# Fitting an antibody Fv to an Mtc1 family protein

This site on an Mtc1 family protein posed a mixed chemical problem: a helical face carried aromatic side chains right beside acidic ones. An antibody Fv had to cover the greasy rings while leaving the carboxylates either solvated or paired with polar partners.

All structures and binding outcomes here are predictions from modeled interfaces, not measurements.

Target: MSEQWTWTFEDASGAPVTGEPTTTTSFPTQSDAESWFGEVWRELGDAGVAGVTLYRDGVVVYGPMSLEAAP

Starting Fv: VH: QVQLVQSGAEVKKPGSSVKVSCKASGYTFDIAIVSWVRQAPGQGLEYLGYIFEFLGSTNYNDKFKGRVTITADKSTSTAYMELSSLRSEDTAVYYCARRDVDENGRPSEVWGQGTMVTVSS VL: DVVMTQSPLSLPVTLGQPASISCRSSQSLVNEYSYSSLYWFQQRPGQSPRRLIYKVSNRDSGVPDRFSGSGSGTDFTLKISRVEAEDVGVYYCMQSLEFPRTFGQGTKLEIK

In silico complex, binder last:
Amino acid sequence: MSEQWTWTFEDASGAPVTGEPTTTTSFPTQSDAESWFGEVWRELGDAGVAGVTLYRDGVVVYGPMSLEAAP
Amino acid sequence: QVQLVQSGAEVKKPGSSVKVSCKASGYTFDIAIVSWVRQAPGQGLEYLGYIFEFLGSTNYNDKFKGRVTITADKSTSTAYMELSSLRSEDTAVYYCARRDVDENGRPSEVWGQGTMVTVSS
Amino acid sequence: DVVMTQSPLSLPVTLGQPASISCRSSQSLVNEYSYSSLYWFQQRPGQSPRRLIYKVSNRDSGVPDRFSGSGSGTDFTLKISRVEAEDVGVYYCMQSLEFPRTFGQGTKLEIK
């Protein structure tokens, strides 16, 4: 079975953020998940995302990490 | 715009190590993925690995069997690739590349100028 | 590792004519979770590689619209609608679905 890599997104208050671009959240590999994030992180911030967490098969791998630390 | 400037060319003996630097200048964000790719003379591109600075995540091509190490220094916006136990077949131009977005949020990718590493006895 | 196979390896083209480069992966780049993770790069003589296309068909910033990508599954194509002198170089496809990311062997485009 292939692994499932998933991002979750929260606003500054810790509430989940939904809608574009957060609708694409699952990936077959860590490489693909991280590549996607590197391409869209600014869009995520513009949509109100302030915190992100990366999971592998439901287990936290990284995060929660703050996007507000980026300029 | 972001620019990537790599350290200068190096001549190394077999069995030694090389550490190539890749400094980001212009506006930069620590959320970038920095990839390392090499190209032997007259050959194609070969992926070494990456570091995702935001997460501290690294991933390496197993072909190199632990000879490659990729690190970053956020305070200087510089990434590093170290290749140990050098062999003549490691002679190549080594590139760093960084994913970015332009001022309109459109995806782009910036490459360093390349660093020639020559391994000869 | 996912093997990426390009054809042709050498592509002489007359200025102003179209060019087409094929790339085939040893496994599907599409799964039940997402999209094809296929990229195209250009390397002009003496220069660093430059990404042209991300995610099969999306042009990178500053890439002319004469470049287009298409394909799915295991078969992908880069097209140049009208070749210009500046297009001389080597073109690589790359997959990023599985690690390590792997490149095709390259296609050298020349003006004949």
């Amino acid at each position: 079975m292939s692994e499932q890599w998933t991002w979750t997104f929260e606003d500054a208050s810790g509430a989940p953020v939904t809608g574009e671009p957060t609708t694409t959240t699952s990936f077959p590999t860590q490489s693909d998940a991280e590549s996607w994030f590197g391409e869209v992180w600014r869009e995520l911030g513009d949509a109100g995302v302030a915190g992100v967490t990366l999971y592998r098969d439901g287990v936290v791998v990284y995060g929660p990490m703050s996007l507000e630390a980026a300029p | 715009q972001v620019q990537l400037v790599q350290s200068g060319a190096e001549v190394k003996k077999p069995g030694s190590s090389v550490k190539v630097s890749c400094k980001a200048s212009g506006y930069t964000f620590d959320i970038a993925i920095v990839s390392w790719v090499r190209q032997a003379p007259g050959q194609g591109l070969e992926y070494l690995g990456y570091i995702f600075e935001f997460l501290g995540s690294t991933n390496y091509n197993d072909k190199f069997k632990g000879r490659v190490t990729i690190t970053a220094d956020k305070s200087t916006s510089t990434a590093y690739m170290e290749l140990s136990s050098l062999r003549s077949e490691d002679t190549a131009v080594y590139y760093c590349a960084r994913r970015d977005v332009d001022e309109n949020g459109r995806p782009s990718e910036v490459w360093g100028q390349g660093t020639m590493v020559t391994v000869s006895s | 590792d996912v093997v990426m196979t390009q054809s042709p390896l050498s592509l002489p083209v007359t200025l102003g004519q179209p060019a087409s480069i094929s790339c085939r992966s040893s496994q599907s780049l599409v799964n039940e979770y997402s999209y094809s993770s296929l990229y195209w790069f250009q390397q002009r003589p003496g220069q660093s590689p430059r990404r042209l296309i991300y995610k099969v068909s999306n042009r990178d910033s500053g890439v002319p619209d004469r470049f287009s990508g298409s394909g799915s599954g295991t078969d992908f194509t880069l097209k140049i609608s009208r070749v210009e002198a500046e297009d001389v170089g080597v073109y690589y496809c790359m997959q990023s679905l599985e690690f390590p990311r792997t490149f095709g062997q390259g296609t050298k485009l020349e003006i004949k």

H: and L: mark the binder's heavy and light chains, and unprefixed residues belong to the target. Numbering is sequential along each chain.

## Design 1

I to M at position H:31, together with L to A at position H:55, ranked better than the start and became the running best. In CDR-H1, methionine lay against F37 and W41, as isoleucine had. In CDR-H2, alanine kept leucine's contact with Y62 but gave up M65. Other contacts disappeared too, including the L:R51 salt bridge to E39, so the gain may have reflected an easier fit.

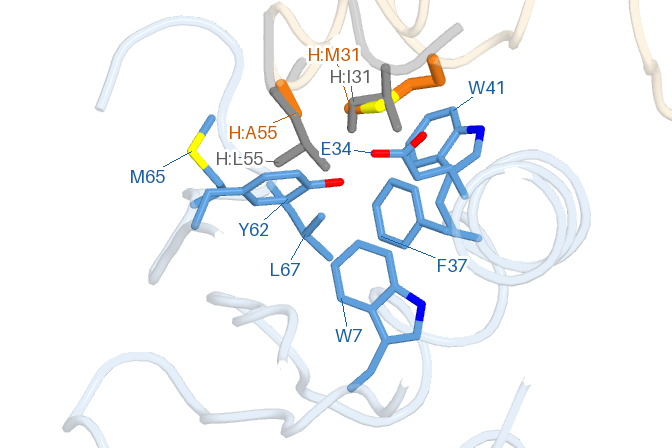
I to M at H:31 and L to A at H:55, with old side chains gray, new ones orange, and target residues including F37, W41, Y62 and M65 blue. These views use one predicted model apiece and draw its polar contacts as dashes; the discussion ignores those that don't recur across predictions.

## Design 2

With Y to H at position H:50 and S to M at position L:96, predicted affinity fell sharply. The tyrosine had touched S31 and hydrogen-bonded to E34, while the CDR-L3 serine had made a backbone hydrogen bond with T29. The variant could not be placed reliably, and neither mutation could be blamed separately.

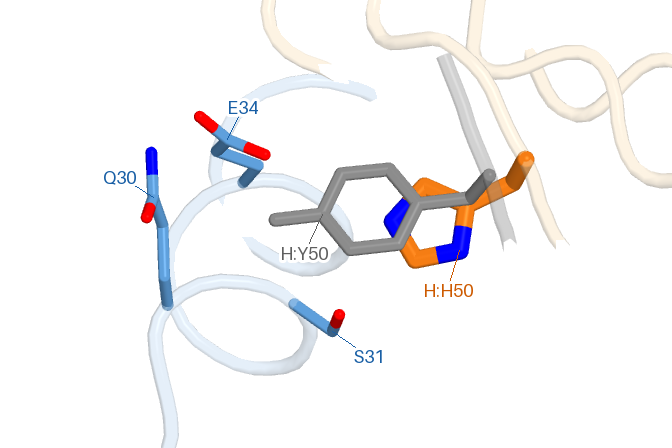
Y to H at H:50, near Q30, S31 and E34.

## Design 3

F to R at position H:52 plus R to P at position L:101 ranked far worse. The phenylalanine had rested against E34 and F37, whereas L:R101 had only grazed S31, D32 and S35. No dependable complex emerged. Putting charge beside F37, or constraining CDR-L3 with proline, could have been responsible.

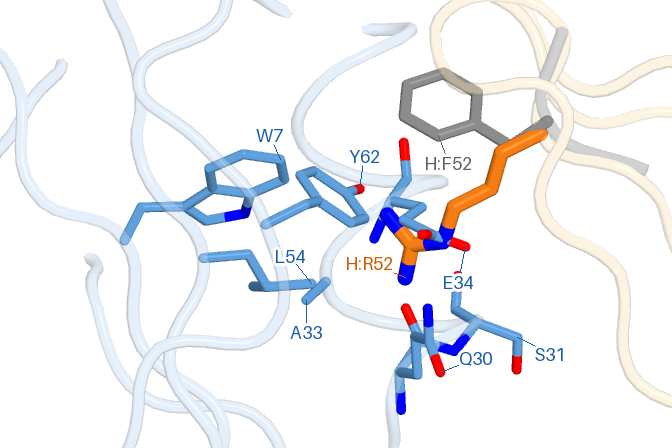
F to R at H:52, overlaid on the earlier design's pose near W7, E34 and Y62.

## Design 4

Pairing F to Y at position H:52 with Y to K at position L:35 was computed to be strongly unfavorable. The first added a hydroxyl to the ring beside E34 and F37. The second removed a CDR-L1 tyrosine that had contacted F27 and P28 and hydrogen-bonded to D32. The resulting geometry was too uncertain to say which mattered.

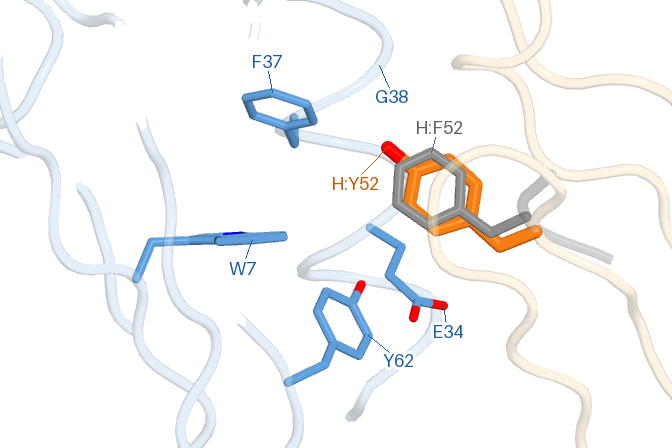
F to Y at H:52, with W7, E34, F37 and Y62.

## Design 5

Predicted affinity rose with V to K at position H:101, which was carried forward. Valine in CDR-H3 had simply leaned on E39. Lysine kept that contact, hydrogen-bonded to the E39 backbone and formed a salt bridge with E43. Its length and positive charge apparently suited this acidic end of the helix. Elsewhere, H:Y50 gained a hydrogen bond to the S31 backbone and H:F52 reached Y62.

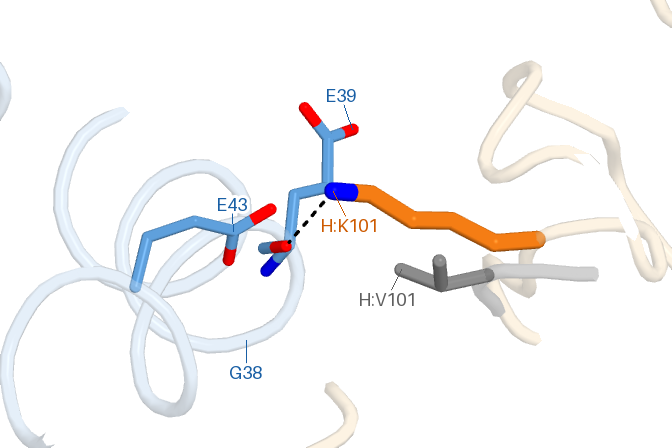
V to K at H:101, beside G38, E39 and E43.

## Design 6

The variant with Y to T at position H:50 and S to E at position L:37 was predicted to bind far worse. Tyrosine had hydrogen-bonded to E34 and the S31 backbone, while the serine had merely brushed P28. No trustworthy arrangement was found. Threonine probably lacked tyrosine's reach, though adding glutamate near an acidic target could also have hurt.

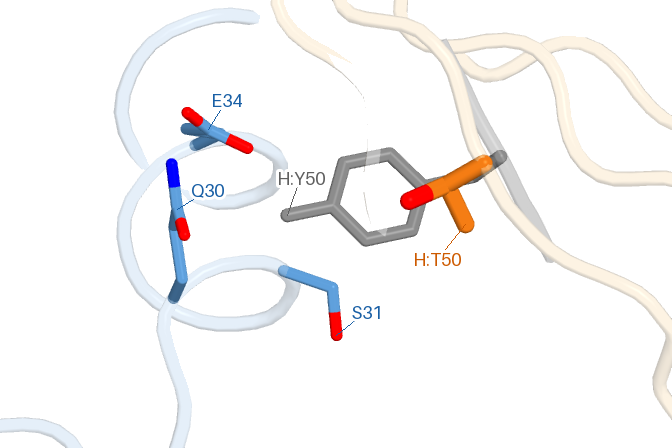
Y to T at H:50, superimposed on the earlier design's pose with Q30, S31 and E34.

## Design 7

S to Y at position H:57 and Y to A at position L:33 together ranked far worse. The serine had hydrogen-bonded to E34, and the light-chain tyrosine had hydrogen-bonded to Q4 and touched S26. With the new binding mode unresolved, crowding near E34 and lost CDR-L1 contact were both plausible causes.

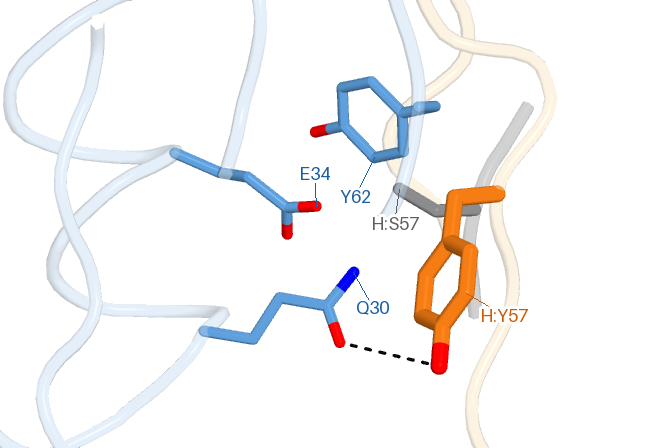
S to Y at H:57, near Q30, E34 and Y62.

## Design 8

E to H at position H:53 with P to L at position H:107 was computed to be favorable, and both entered the running best. Neither residue at H:53 touched the target consistently. In CDR-H3, leucine settled against E39, where proline had made no lasting contact. Added packing, a freer backbone or less negative charge might each have helped.

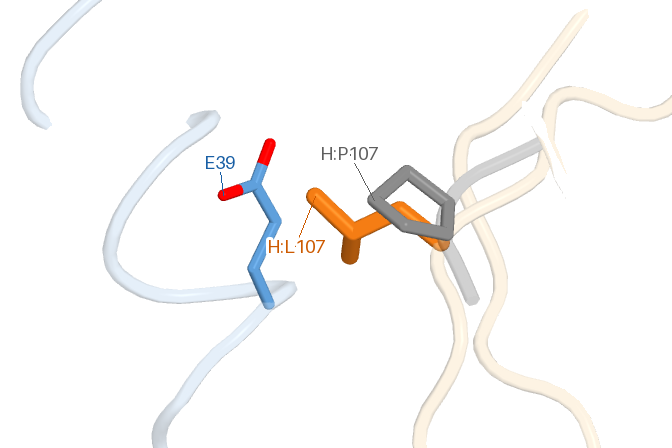
P to L at H:107, beside E39.

## Design 9

On its own, S to N at position H:57 made predicted affinity fall steeply. Serine had hydrogen-bonded to E34, but the Fv now sat differently, with asparagine bonding to the E43 backbone and touching A47. Even a modestly larger polar group seemed not to fit the original arrangement.

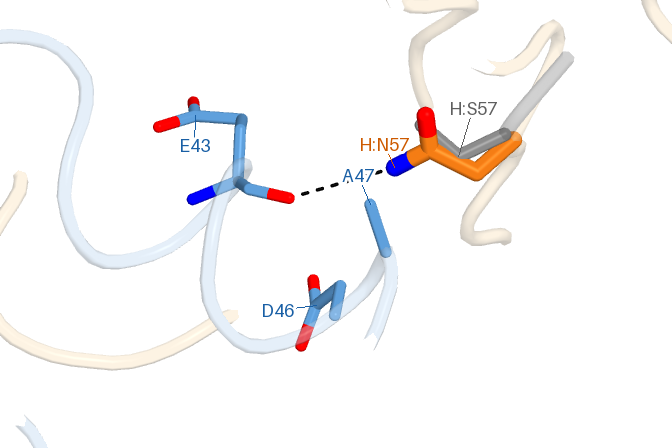
S to N at H:57, with the old binder overlaid on the new pose near E43, D46 and A47.

## Design 10

A to I at position H:55 ranked far worse than the running best. Alanine had sat against Y62, and the isoleucine variant had no well-defined placement. The space probably accommodated a methyl group much more easily than a branched chain.

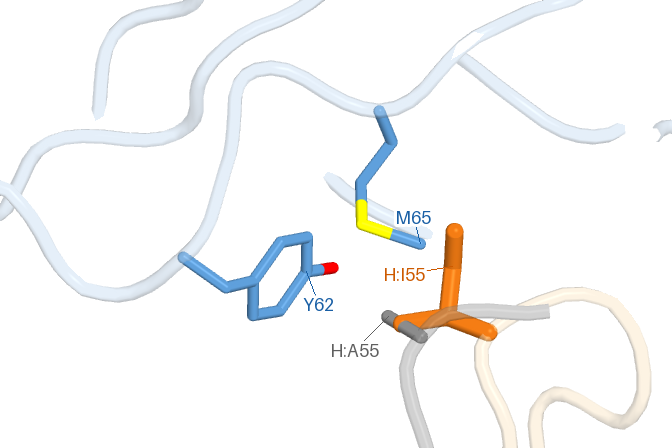
A to I at H:55, next to Y62 and M65.

## Design 11

Combining I to F at position H:33 with R to Y at position L:101 was computed to be highly unfavorable. Phenylalanine kept isoleucine's E34 contact and added S35, while tyrosine traded arginine's hydrogen bond to S35 for one to S31. Meanwhile, H:T28 left W41 and L:S96 lost its hydrogen bond to D32. The rings may have made local contacts at the expense of the wider fit.

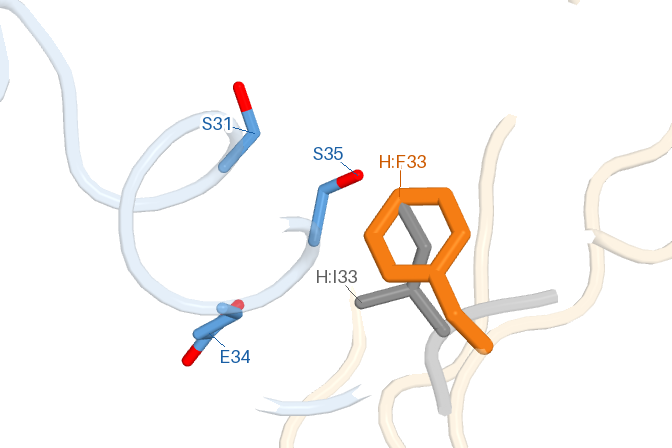
I to F at H:33, with S31, E34 and S35.

## Design 12

Predicted affinity fell heavily after M to S at position H:31. Methionine had covered F37 and W41, and a short, polar serine was presumably unable to do so, although the modeled complex was too uncertain to confirm it.

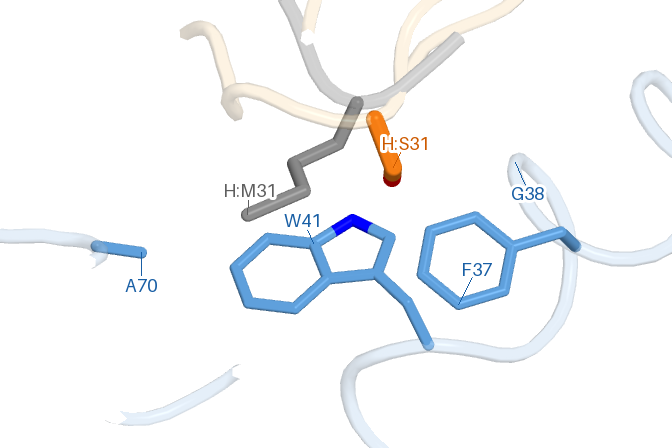
M to S at H:31, placed on the earlier design's pose near F37 and W41.

## Design 13

Two reversions, M to I at position H:31 and L to P at position H:107, ranked far worse. Isoleucine still touched F37 and W41 and added A70, but proline gave up leucine's contact with E39. Also lost were the hydrogen bonds from H:K101 to the E39 backbone and from L:R101 to S35, along with the packing of L:L97 against P28.

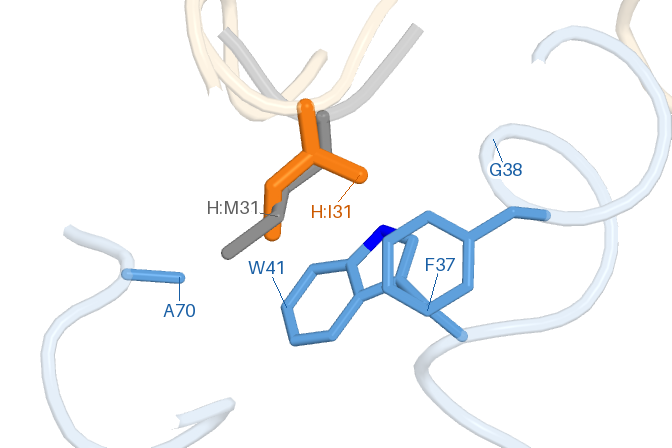
M to I at H:31, near F37, W41 and A70.

## Design 14

Restoring the starting residue through A to L at position H:55 was computed to be very unfavorable. Alanine had fitted against Y62, whereas leucine yielded no credible complex. Together with design 10, this suggested that the running best needed a small side chain here.

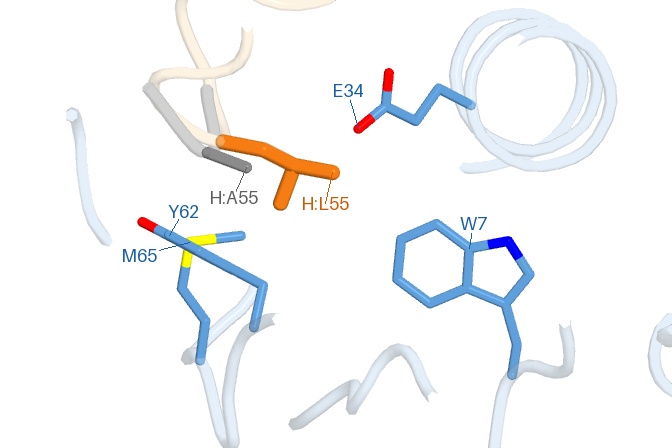
A to L at H:55, with W7, E34, Y62 and M65.

## Design 15

L to Y at position L:97 left predicted affinity about the same and was not kept. Tyrosine preserved leucine's P28 contact and reached S2, while L:R101 gained a salt bridge to D32. The extra contacts brought no clear benefit.

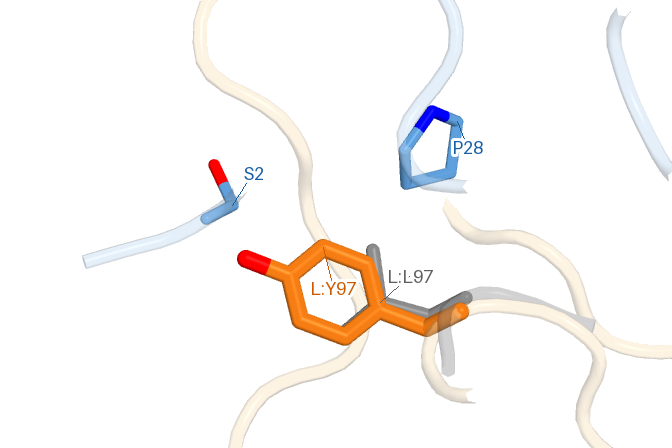
L to Y at L:97, beside S2 and P28.

## Design 16

Made alone, M to I at position H:31 gave a variant predicted to bind far worse. Isoleucine retained F37 and W41 and added A70, and H:I33 gained S35, so the contacts did not explain the drop. Flexible methionine perhaps conformed to the rings better than beta-branched isoleucine. This mutation could therefore have accounted for design 13 without the proline.

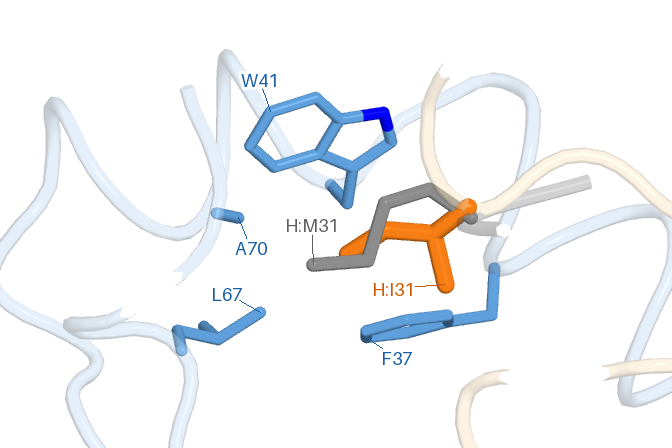
M to I at H:31, among F37, W41, L67 and A70.

## Design 17

R to S at position H:99 plus Y to E at position L:35 ranked better, and both were kept. The CDR-H3 arginine had touched S35 and formed a salt bridge with E39, whereas serine only skimmed G38. Glutamate lost tyrosine's F27 contact, and the L:S96 hydrogen bond to D32 disappeared. These losses did not explain the gain, though relief from crowding or from the cost of burying arginine was possible.

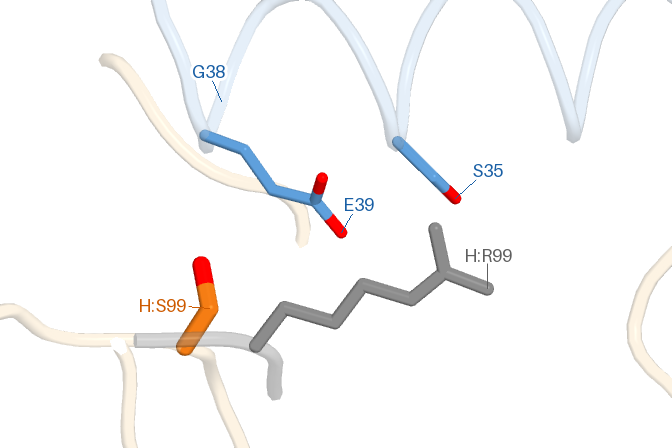
R to S at H:99, near S35, G38 and E39.

## What the predictions favored

Design 17 was the overall best, ranking far better than the start.

Final Fv: VH: QVQLVQSGAEVKKPGSSVKVSCKASGYTFDMAIVSWVRQAPGQGLEYLGYIFHFAGSTNYNDKFKGRVTITADKSTSTAYMELSSLRSEDTAVYYCARSDKDENGRLSEVWGQGTMVTVSS VL: DVVMTQSPLSLPVTLGQPASISCRSSQSLVNEYSESSLYWFQQRPGQSPRRLIYKVSNRDSGVPDRFSGSGSGTDFTLKISRVEAEDVGVYYCMQSLEFPRTFGQGTKLEIK

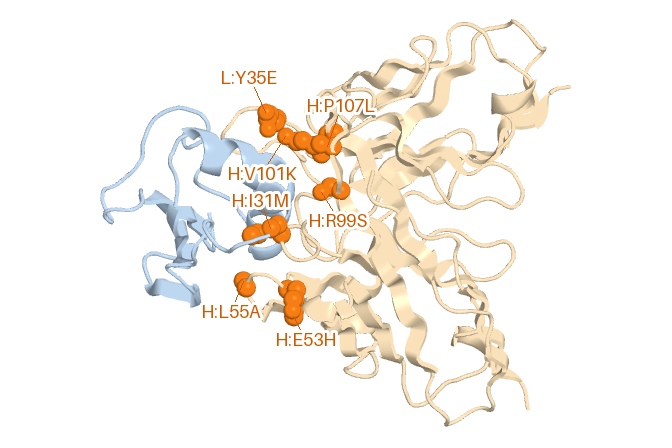
The final complex, with the target pale blue, the binder pale orange and side chains that differ from the start as orange spheres.

The heavy chain carried most of this confidently modeled interface. The predictions favored flexible, hydrophobic methionine at H:31 against F37 and W41, small alanine at H:55 against Y62, and a compact serine at H:57 bonding to E34. Aromatics stayed alongside them: H:Y50 at S31 and E34, H:F52 at F37 and Y62, and the unvaried H:F54 against F37 and the M65 to L67 loop.

Near E39 and E43, the predictions favored a long, positive lysine at H:101. H:L107 also met E39, but like H:H53, H:S99 and L:E35, it was never tested alone. In the light chain, L:97 accepted leucine or tyrosine at P28, and L:R101 hydrogen-bonded to S35.

The clearest things to avoid were isoleucine or serine at H:31 and larger side chains at H:55 or H:57. Replacing H:Y50 or H:F52 also looked risky, although only paired mutations tested them. Overall, the predictions favored side chains of fitting size and shape over simply adding contacts.